# Substitutions in an antibody Fv directed at ATG12

The target is the ubiquitin-like protein ATG12 from Gamasina.

Target sequence (residues cited without a chain prefix): MEGVPEKIDVLLKPTGDAPILKIQKFSVRSELPVSDLVLNIKKLAKLQPSESVFLYVNQAFAPALDEKLATLFEVYATNGKLVLHYATTEAWG

Starting Fv (heavy chain HC and light chain LC, each numbered sequentially): VH: EVKLVESGGGLVKPGGSLKLSCAASGFTSSDYNMSWVRQSPEKRLEWVAEVGPNGYMDYYPDTVTGRFTISRDNAKNILYLEMSSLRSEDTAMYYCTRNRKEGSVEDVFEYWGQGTLVTVSA VL: DILLTQSPASLSASVGETVTITCRASENDGGDTAWYQQKQGKSPQLLVYNANNLAEGVPSRFSGSGSDTQFSLKINTLQPEDFGTYYCQHDAGNSPTFGGGTKLEIK

All structures, and every judgement of whether binding rises, falls or holds, come from computation rather than measurement.

## HC G55F, HC Y56W and LC D91E

The first step makes three substitutions in the starting design, the initial template. In CDR-H2, the HC Gly55 backbone hydrogen-bonds to target Lys7 and Arg29, while HC Tyr56 pairs backbones with Arg29 and packs against Leu32. LC Asp91 in CDR-L3 grazes Lys46.

This variant is predicted to bind far less tightly than the template and has no reliable pose. Added bulk may distort CDR-H2, but no single substitution can be blamed.

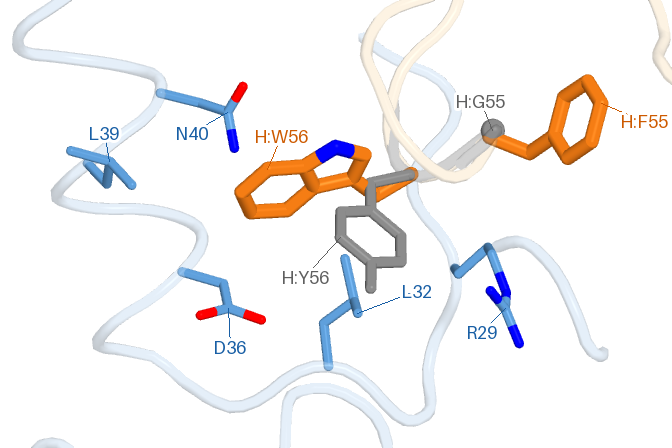
HC Y56W and G55F near Arg29, Leu32 and Asn40, with old side chains gray, new ones orange and target residues blue. These views use one predicted model apiece and draw its polar contacts as dashes; the text goes by what most predictions agree on, which may be fewer bonds.

## HC N54G, HC G55A and HC Y59I

The backbones of HC Asn54 and HC Gly55 hydrogen-bond to Arg29, and HC Tyr59 rests on Ile23, Phe26 and Leu44. Together, these CDR-H2 substitutions are predicted to reduce affinity sharply. No dependable pose emerges. Losing glycine's flexibility or tyrosine's broad ring could each contribute.

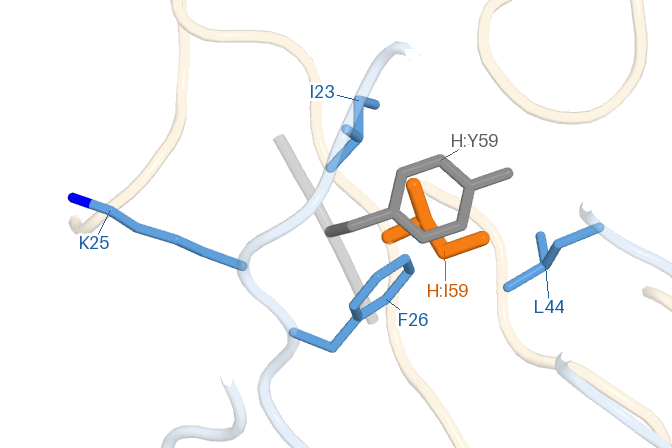
HC Y59I with target Ile23, Phe26 and Leu44.

## HC Y56L

HC Tyr56, which pairs with Arg29 and touches Leu32, becomes leucine. The modelled interaction suffers. Leucine keeps both contacts and HC Glu106 gains a salt bridge to Lys46, so the contacts do not explain the decline.

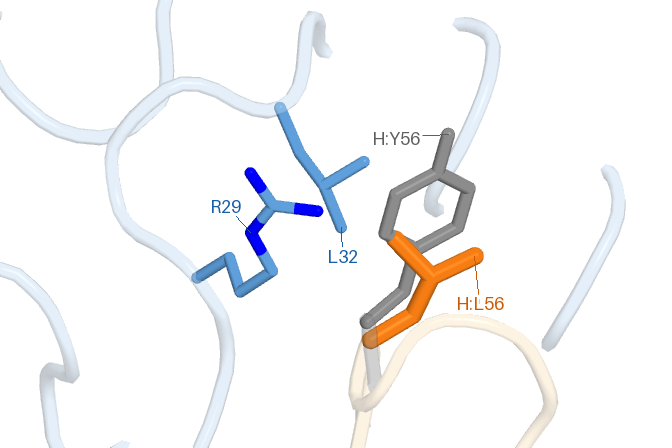
HC Y56L with target Arg29 and Leu32.

## HC N54K

Lysine replaces HC Asn54, whose backbone bonds to Arg29. Versus the template, the variant is probably an equally good binder. Lysine only brushes Arg29, suggesting that the original bond contributes little. The template is unchanged.

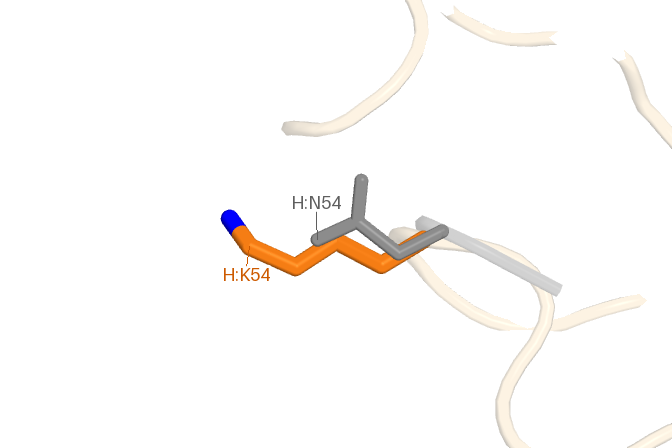
HC N54K, with no target residue close enough to be drawn.

## HC N54R

Arginine now replaces the same Arg29-bonded asparagine. The binder is expected to bind about as tightly as the template, which is retained. Arginine also makes only marginal contact with Arg29, so this position appears tolerant of long, positive side chains.

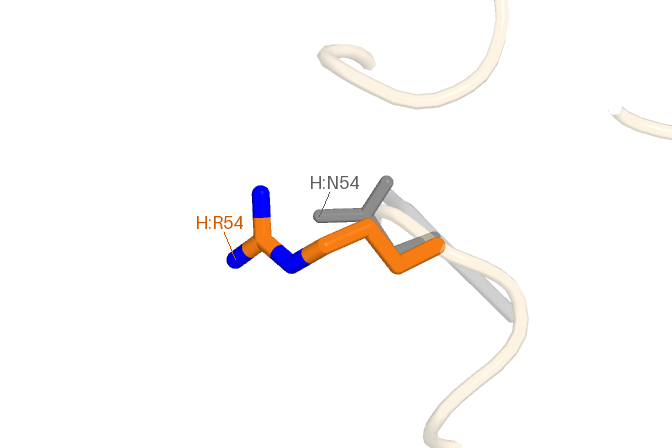
HC N54R, with no target residue near enough to show.

## LC N94F

LC Asn94 in CDR-L3 hydrogen-bonds to the backbone of Lys22 and Ile23 and packs against Ile23. The phenylalanine variant is predicted to bind much less tightly, and its placement is uncertain. A bulky ring cannot reproduce the amide's hydrogen bonds, which probably anchor this target loop.

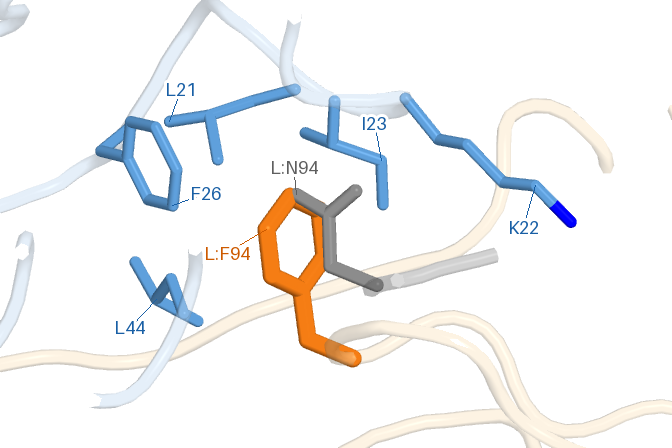
LC N94F with target Leu21, Lys22 and Ile23.

## LC S95L

The neighbouring LC Ser95 lies against Lys22 and Ile23. Leucine here is predicted to enhance affinity, and the variant becomes the template. It keeps both partners, while LC Glu27 gains a salt bridge to Lys22. The larger nonpolar side chain probably covers Ile23 and the aliphatic stem of Lys22 more fully.

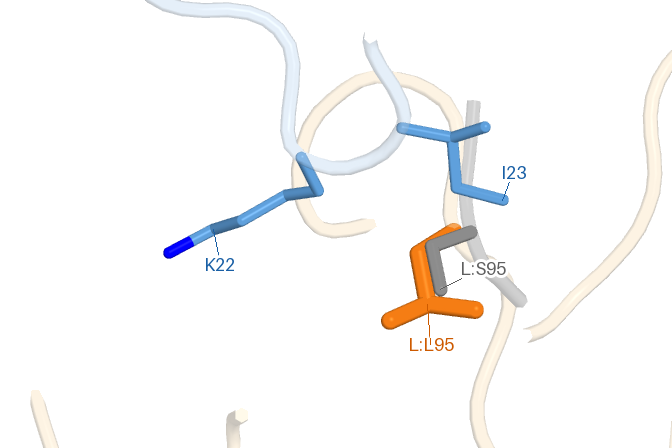
LC S95L with target Lys22 and Ile23.

## LC D91Y

In the new template, LC Asp91 forms a salt bridge with Lys46. With tyrosine, the computed interaction is essentially unaffected, and the template stands. The ring hardly reaches Lys46, and Lys22 exchanges LC Glu27 for LC Asp29 as its partner. The Lys46 bridge appears dispensable.

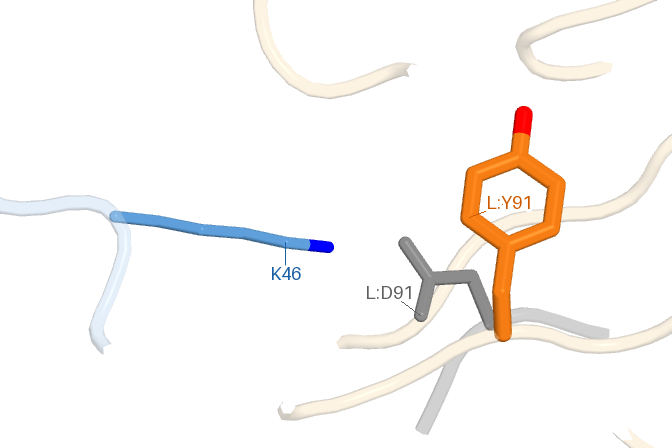
LC D91Y with target Lys46.

## HC V105D

HC Val105 in CDR-H3 bonds to Lys46 through its backbone. The aspartate variant is probably as good a binder as the template and is not adopted. Despite its complementary charge, aspartate makes no lasting contact. The HC Ser104 backbone bonds to Lys46 instead, perhaps compensating.

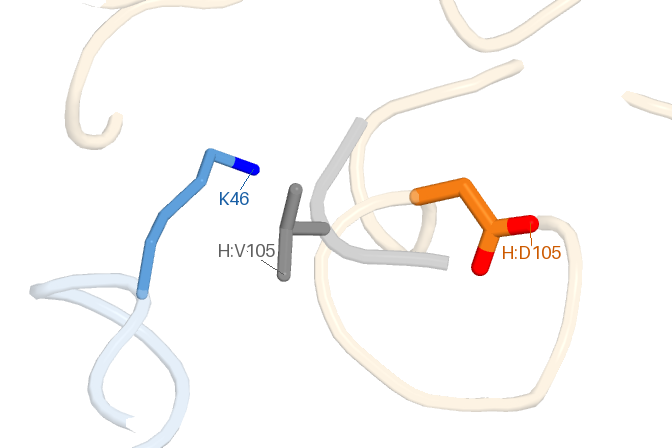
HC V105D with target Lys46.

## LC L95V

Valine replaces LC Leu95, which packs against Lys22 and Ile23. The binder is expected to bind less tightly than the template. Valine touches the same residues, but the LC Glu27 bridge to Lys22 disappears. Like serine, it may be too short to cover this surface.

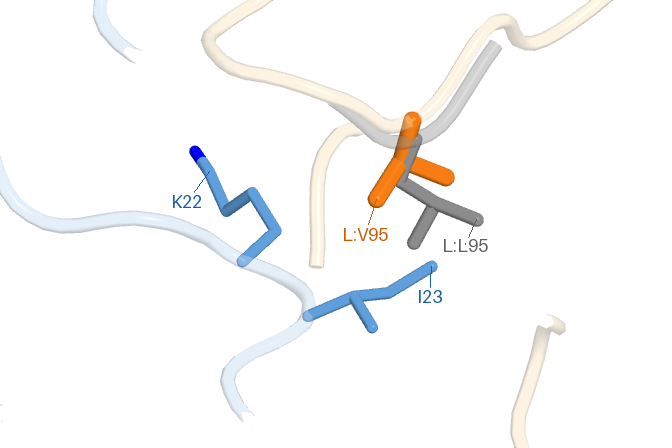
LC L95V with target Lys22 and Ile23.

## HC G52F

HC Gly52 in CDR-H2 has no stable target contact. The phenylalanine variant is predicted to bind more tightly and is carried forward as the template. Its ring packs against Asn40 and Leu44, probably burying helix surface that glycine leaves uncovered.

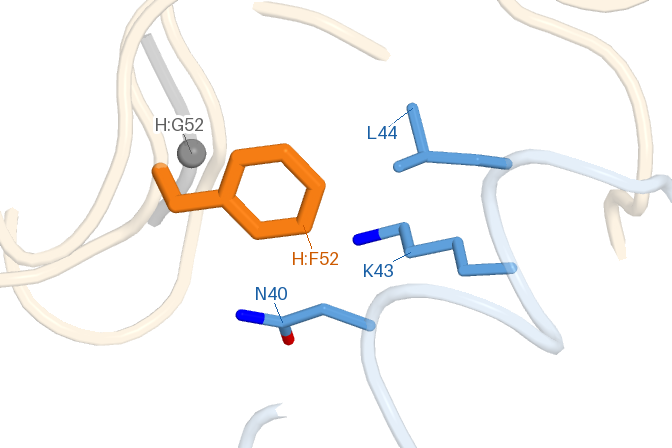
HC G52F with target Asn40, Lys43 and Leu44.

## HC F52S

Serine replaces HC Phe52, the ring lying on Asn40 and Leu44. The substitution is predicted to reduce affinity, so phenylalanine stays. Serine scarcely reaches Asn40, and HC Asn54 loses its Arg29 bond, although LC Asp29 gains a bridge to Lys22. As with glycine, a small residue seems unable to fill the space.

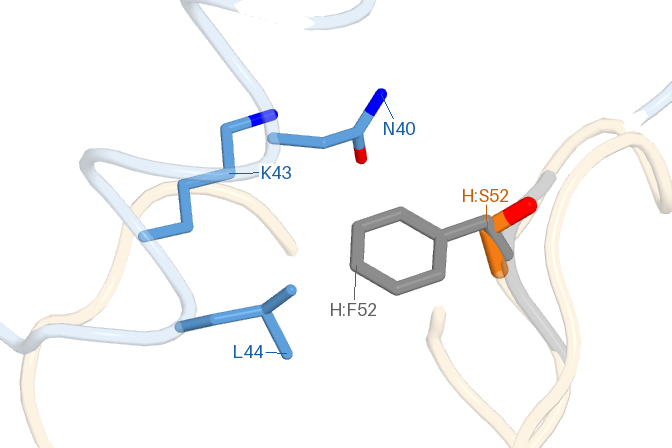
HC F52S with target Asn40, Lys43 and Leu44.

## LC D32Y

LC Asp32 in CDR-L1 makes no persistent contact. With tyrosine, the modelled interaction is largely unaffected, leaving the template in place. The ring packs against Lys46 while HC Asn54 loses its Arg29 bond. Both changes may be minor, or they may cancel.

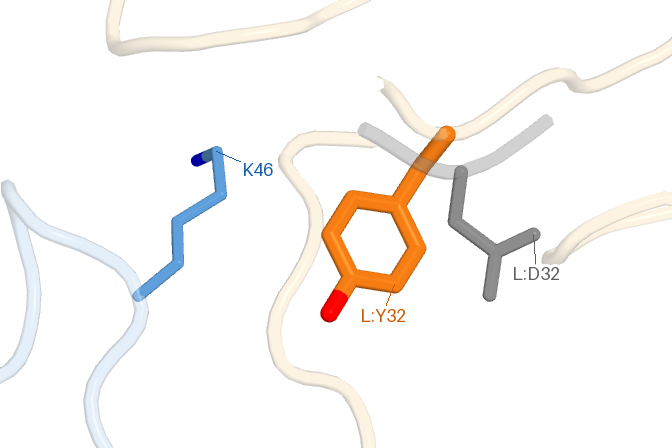
LC D32Y with target Lys46.

## HC N54K, HC Y56D and LC G93N

HC Asn54 bonds to Arg29, HC Tyr56 pairs with Arg29 and packs against it and Leu32, and LC Gly93 in CDR-L3 skims Leu44 and Lys46. The triple variant is probably the stronger binder and becomes the template.

HC Lys54 only grazes Arg29, while HC Asp56 retains the tyrosine's contacts and adds a hydrogen bond to Asn40. LC Asn93 packs against Ile20, bonds to its backbone and pairs backbones with Lys22. LC Asp29 also gains a bridge to Lys22. Because HC N54K alone was predicted to be neutral earlier, the other two substitutions are likelier contributors, but neither is isolated.

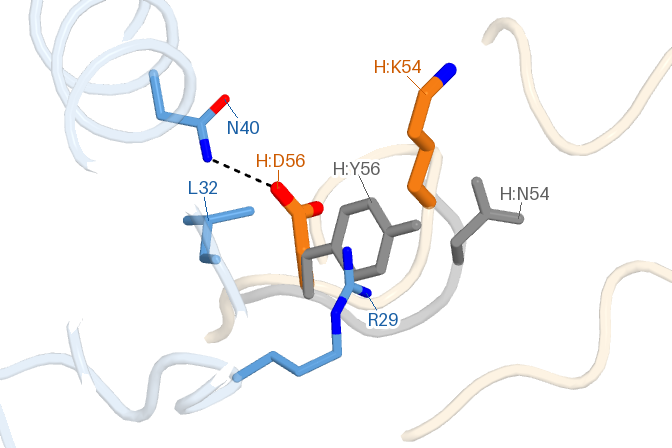
HC Y56D and N54K with target Arg29, Leu32 and Asn40.

## HC P53I, HC D58Y and LC D29Q

In CDR-H2, HC Pro53 brushes Lys43, and HC Asp58 forms a salt bridge with Lys7 and pairs backbones with Ser27. LC Asp29 in CDR-L1 bridges to Lys22. With all three replaced, the binder is expected to bind less tightly than the template.

HC Ile53 has no stable contact, HC Tyr58 keeps the Ser27 pairing but merely packs against Lys7, and LC Gln29 hydrogen-bonds to Lys22. Elsewhere, HC Asp56 loses its Asn40 bond and approaches the like-charged target Asp36, while HC Phe52 leaves Lys43 and HC Gly55 leaves Lys7. These changes, with the two lost salt bridges, may outweigh new bridges from HC Lys54 to Asp36 and LC Asp32 to Lys46. Individual effects remain unresolved.

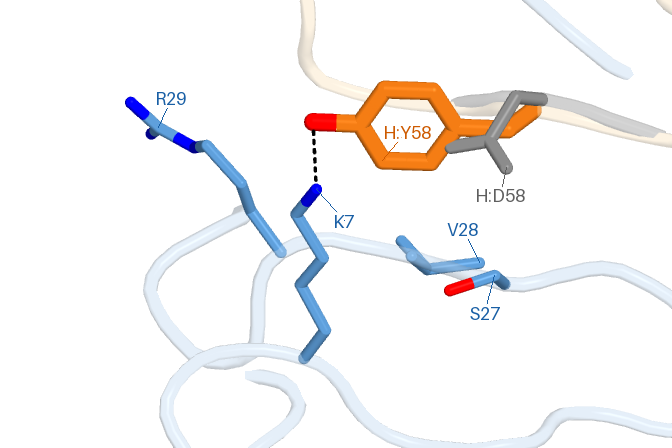
HC D58Y with target Lys7, Ser27 and Arg29.

## LC D29E

Glutamate replaces LC Asp29, a salt-bridge partner of Lys22. This variant is predicted to bind about as tightly as the template and is not kept. The bridge persists, although HC Val105 stops packing against Lys46. The flexible lysine apparently accommodates either acid.

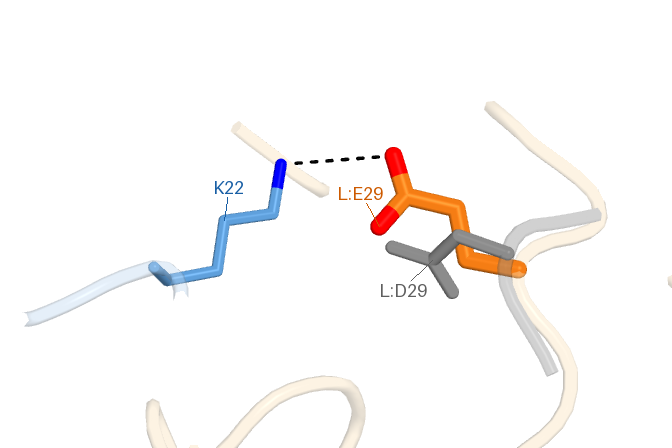
LC D29E with target Lys22.

## HC D56T, HC V105R and LC N93W

HC Asp56 contacts Arg29, Leu32 and Asn40, HC Val105 bonds to and packs against Lys46, and LC Asn93 engages Ile20 and Lys22. The combination is predicted to preserve affinity, and the template stands.

HC Thr56 keeps the Arg29 pairing and Leu32 packing but not the Asn40 bond. HC Arg105 bonds to the Lys46 backbone, and LC Trp93 trades Ile20 for Pro19, Ala45 and Lys46. Contacts from HC Phe52 to Lys43, HC Met57 to Leu37 and LC Asp29 to Lys22 lapse. Gains and losses may balance.

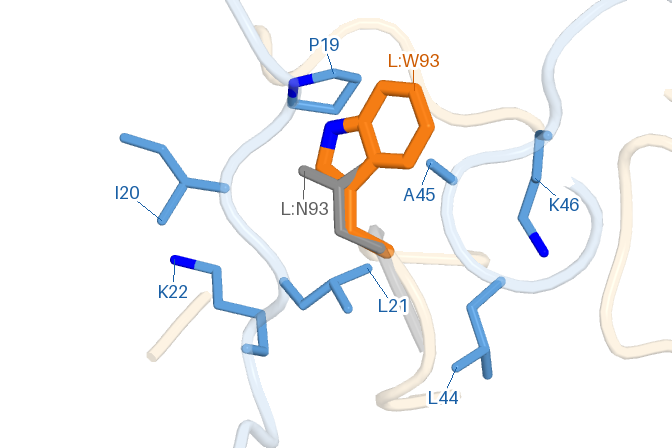
LC N93W with target Pro19, Ile20, Ala45 and Lys46.

## LC N93W

Here only LC Asn93, which bonds to Ile20 and Lys22, is replaced. The computed interaction is again about unchanged, and asparagine is retained. Tryptophan keeps the Lys22 backbone pairing, and its packing against Pro19, Ala45 and Lys46 plausibly offsets the lost Ile20 contacts.

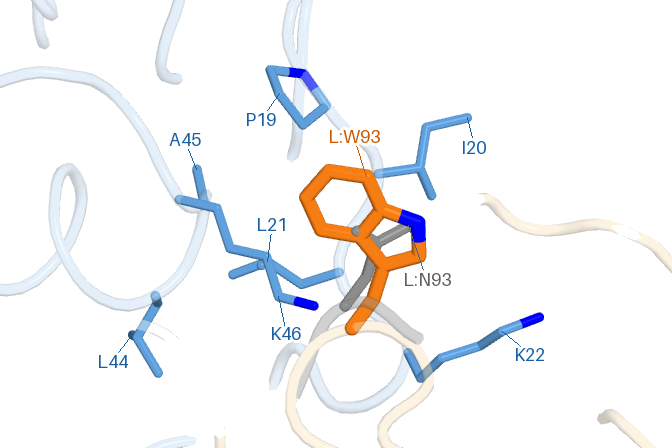
LC N93W with target Pro19, Ile20, Lys22, Ala45 and Lys46.

## The resulting design and the target's preferences

The best design carries HC G52F, N54K and Y56D with LC G93N and S95L. It is predicted to bind far more tightly than the starting Fv, with a confidently modelled interface.

Its sequence is: VH: EVKLVESGGGLVKPGGSLKLSCAASGFTSSDYNMSWVRQSPEKRLEWVAEVFPKGDMDYYPDTVTGRFTISRDNAKNILYLEMSSLRSEDTAMYYCTRNRKEGSVEDVFEYWGQGTLVTVSA VL: DILLTQSPASLSASVGETVTITCRASENDGGDTAWYQQKQGKSPQLLVYNANNLAEGVPSRFSGSGSDTQFSLKINTLQPEDFGTYYCQHDANNLPTFGGGTKLEIK

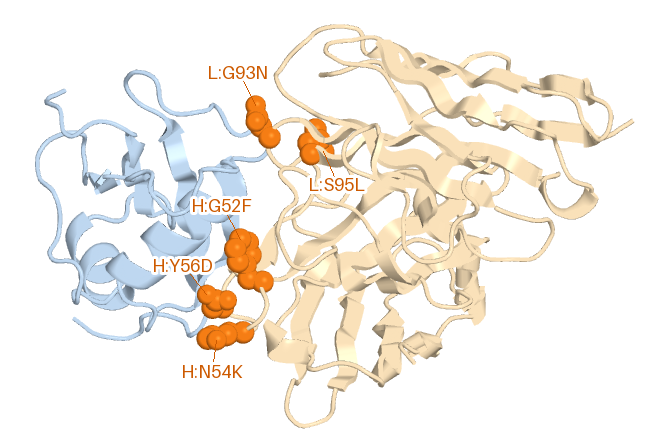
The whole final complex, with the target pale blue, the binder pale orange and side chains that differ from the start as orange spheres.

The predictions favor an interface carried by CDR-H2 and CDR-L3. HC Asp56 and HC Asp58 pair backbones with target Arg29 and Ser27, while HC Met57 and HC Tyr59 cover the nonpolar surface of Ile23, Phe26, Val28, Leu37 and Leu44. HC 52 prefers a large hydrophobic side chain against the Asn40–Leu44 helix. At the Lys22–Ile23 loop, the models favor hydrogen-bonding asparagine at LC 94, leucine at LC 95, and either asparagine or tryptophan at LC 93. Acidic residues facing Lys7 and Lys22 complement the site, although their individual value is not established. HC 54, HC 105, LC 32 and LC 91 tolerate the substitutions tried without predicted gain.

The predictions argue against small residues at HC 52 or LC 95, leucine at HC 56 and phenylalanine at LC 94. They also suggest caution in replacing HC Gly55, HC Asp58 or HC Tyr59, though that evidence comes only from combined substitutions.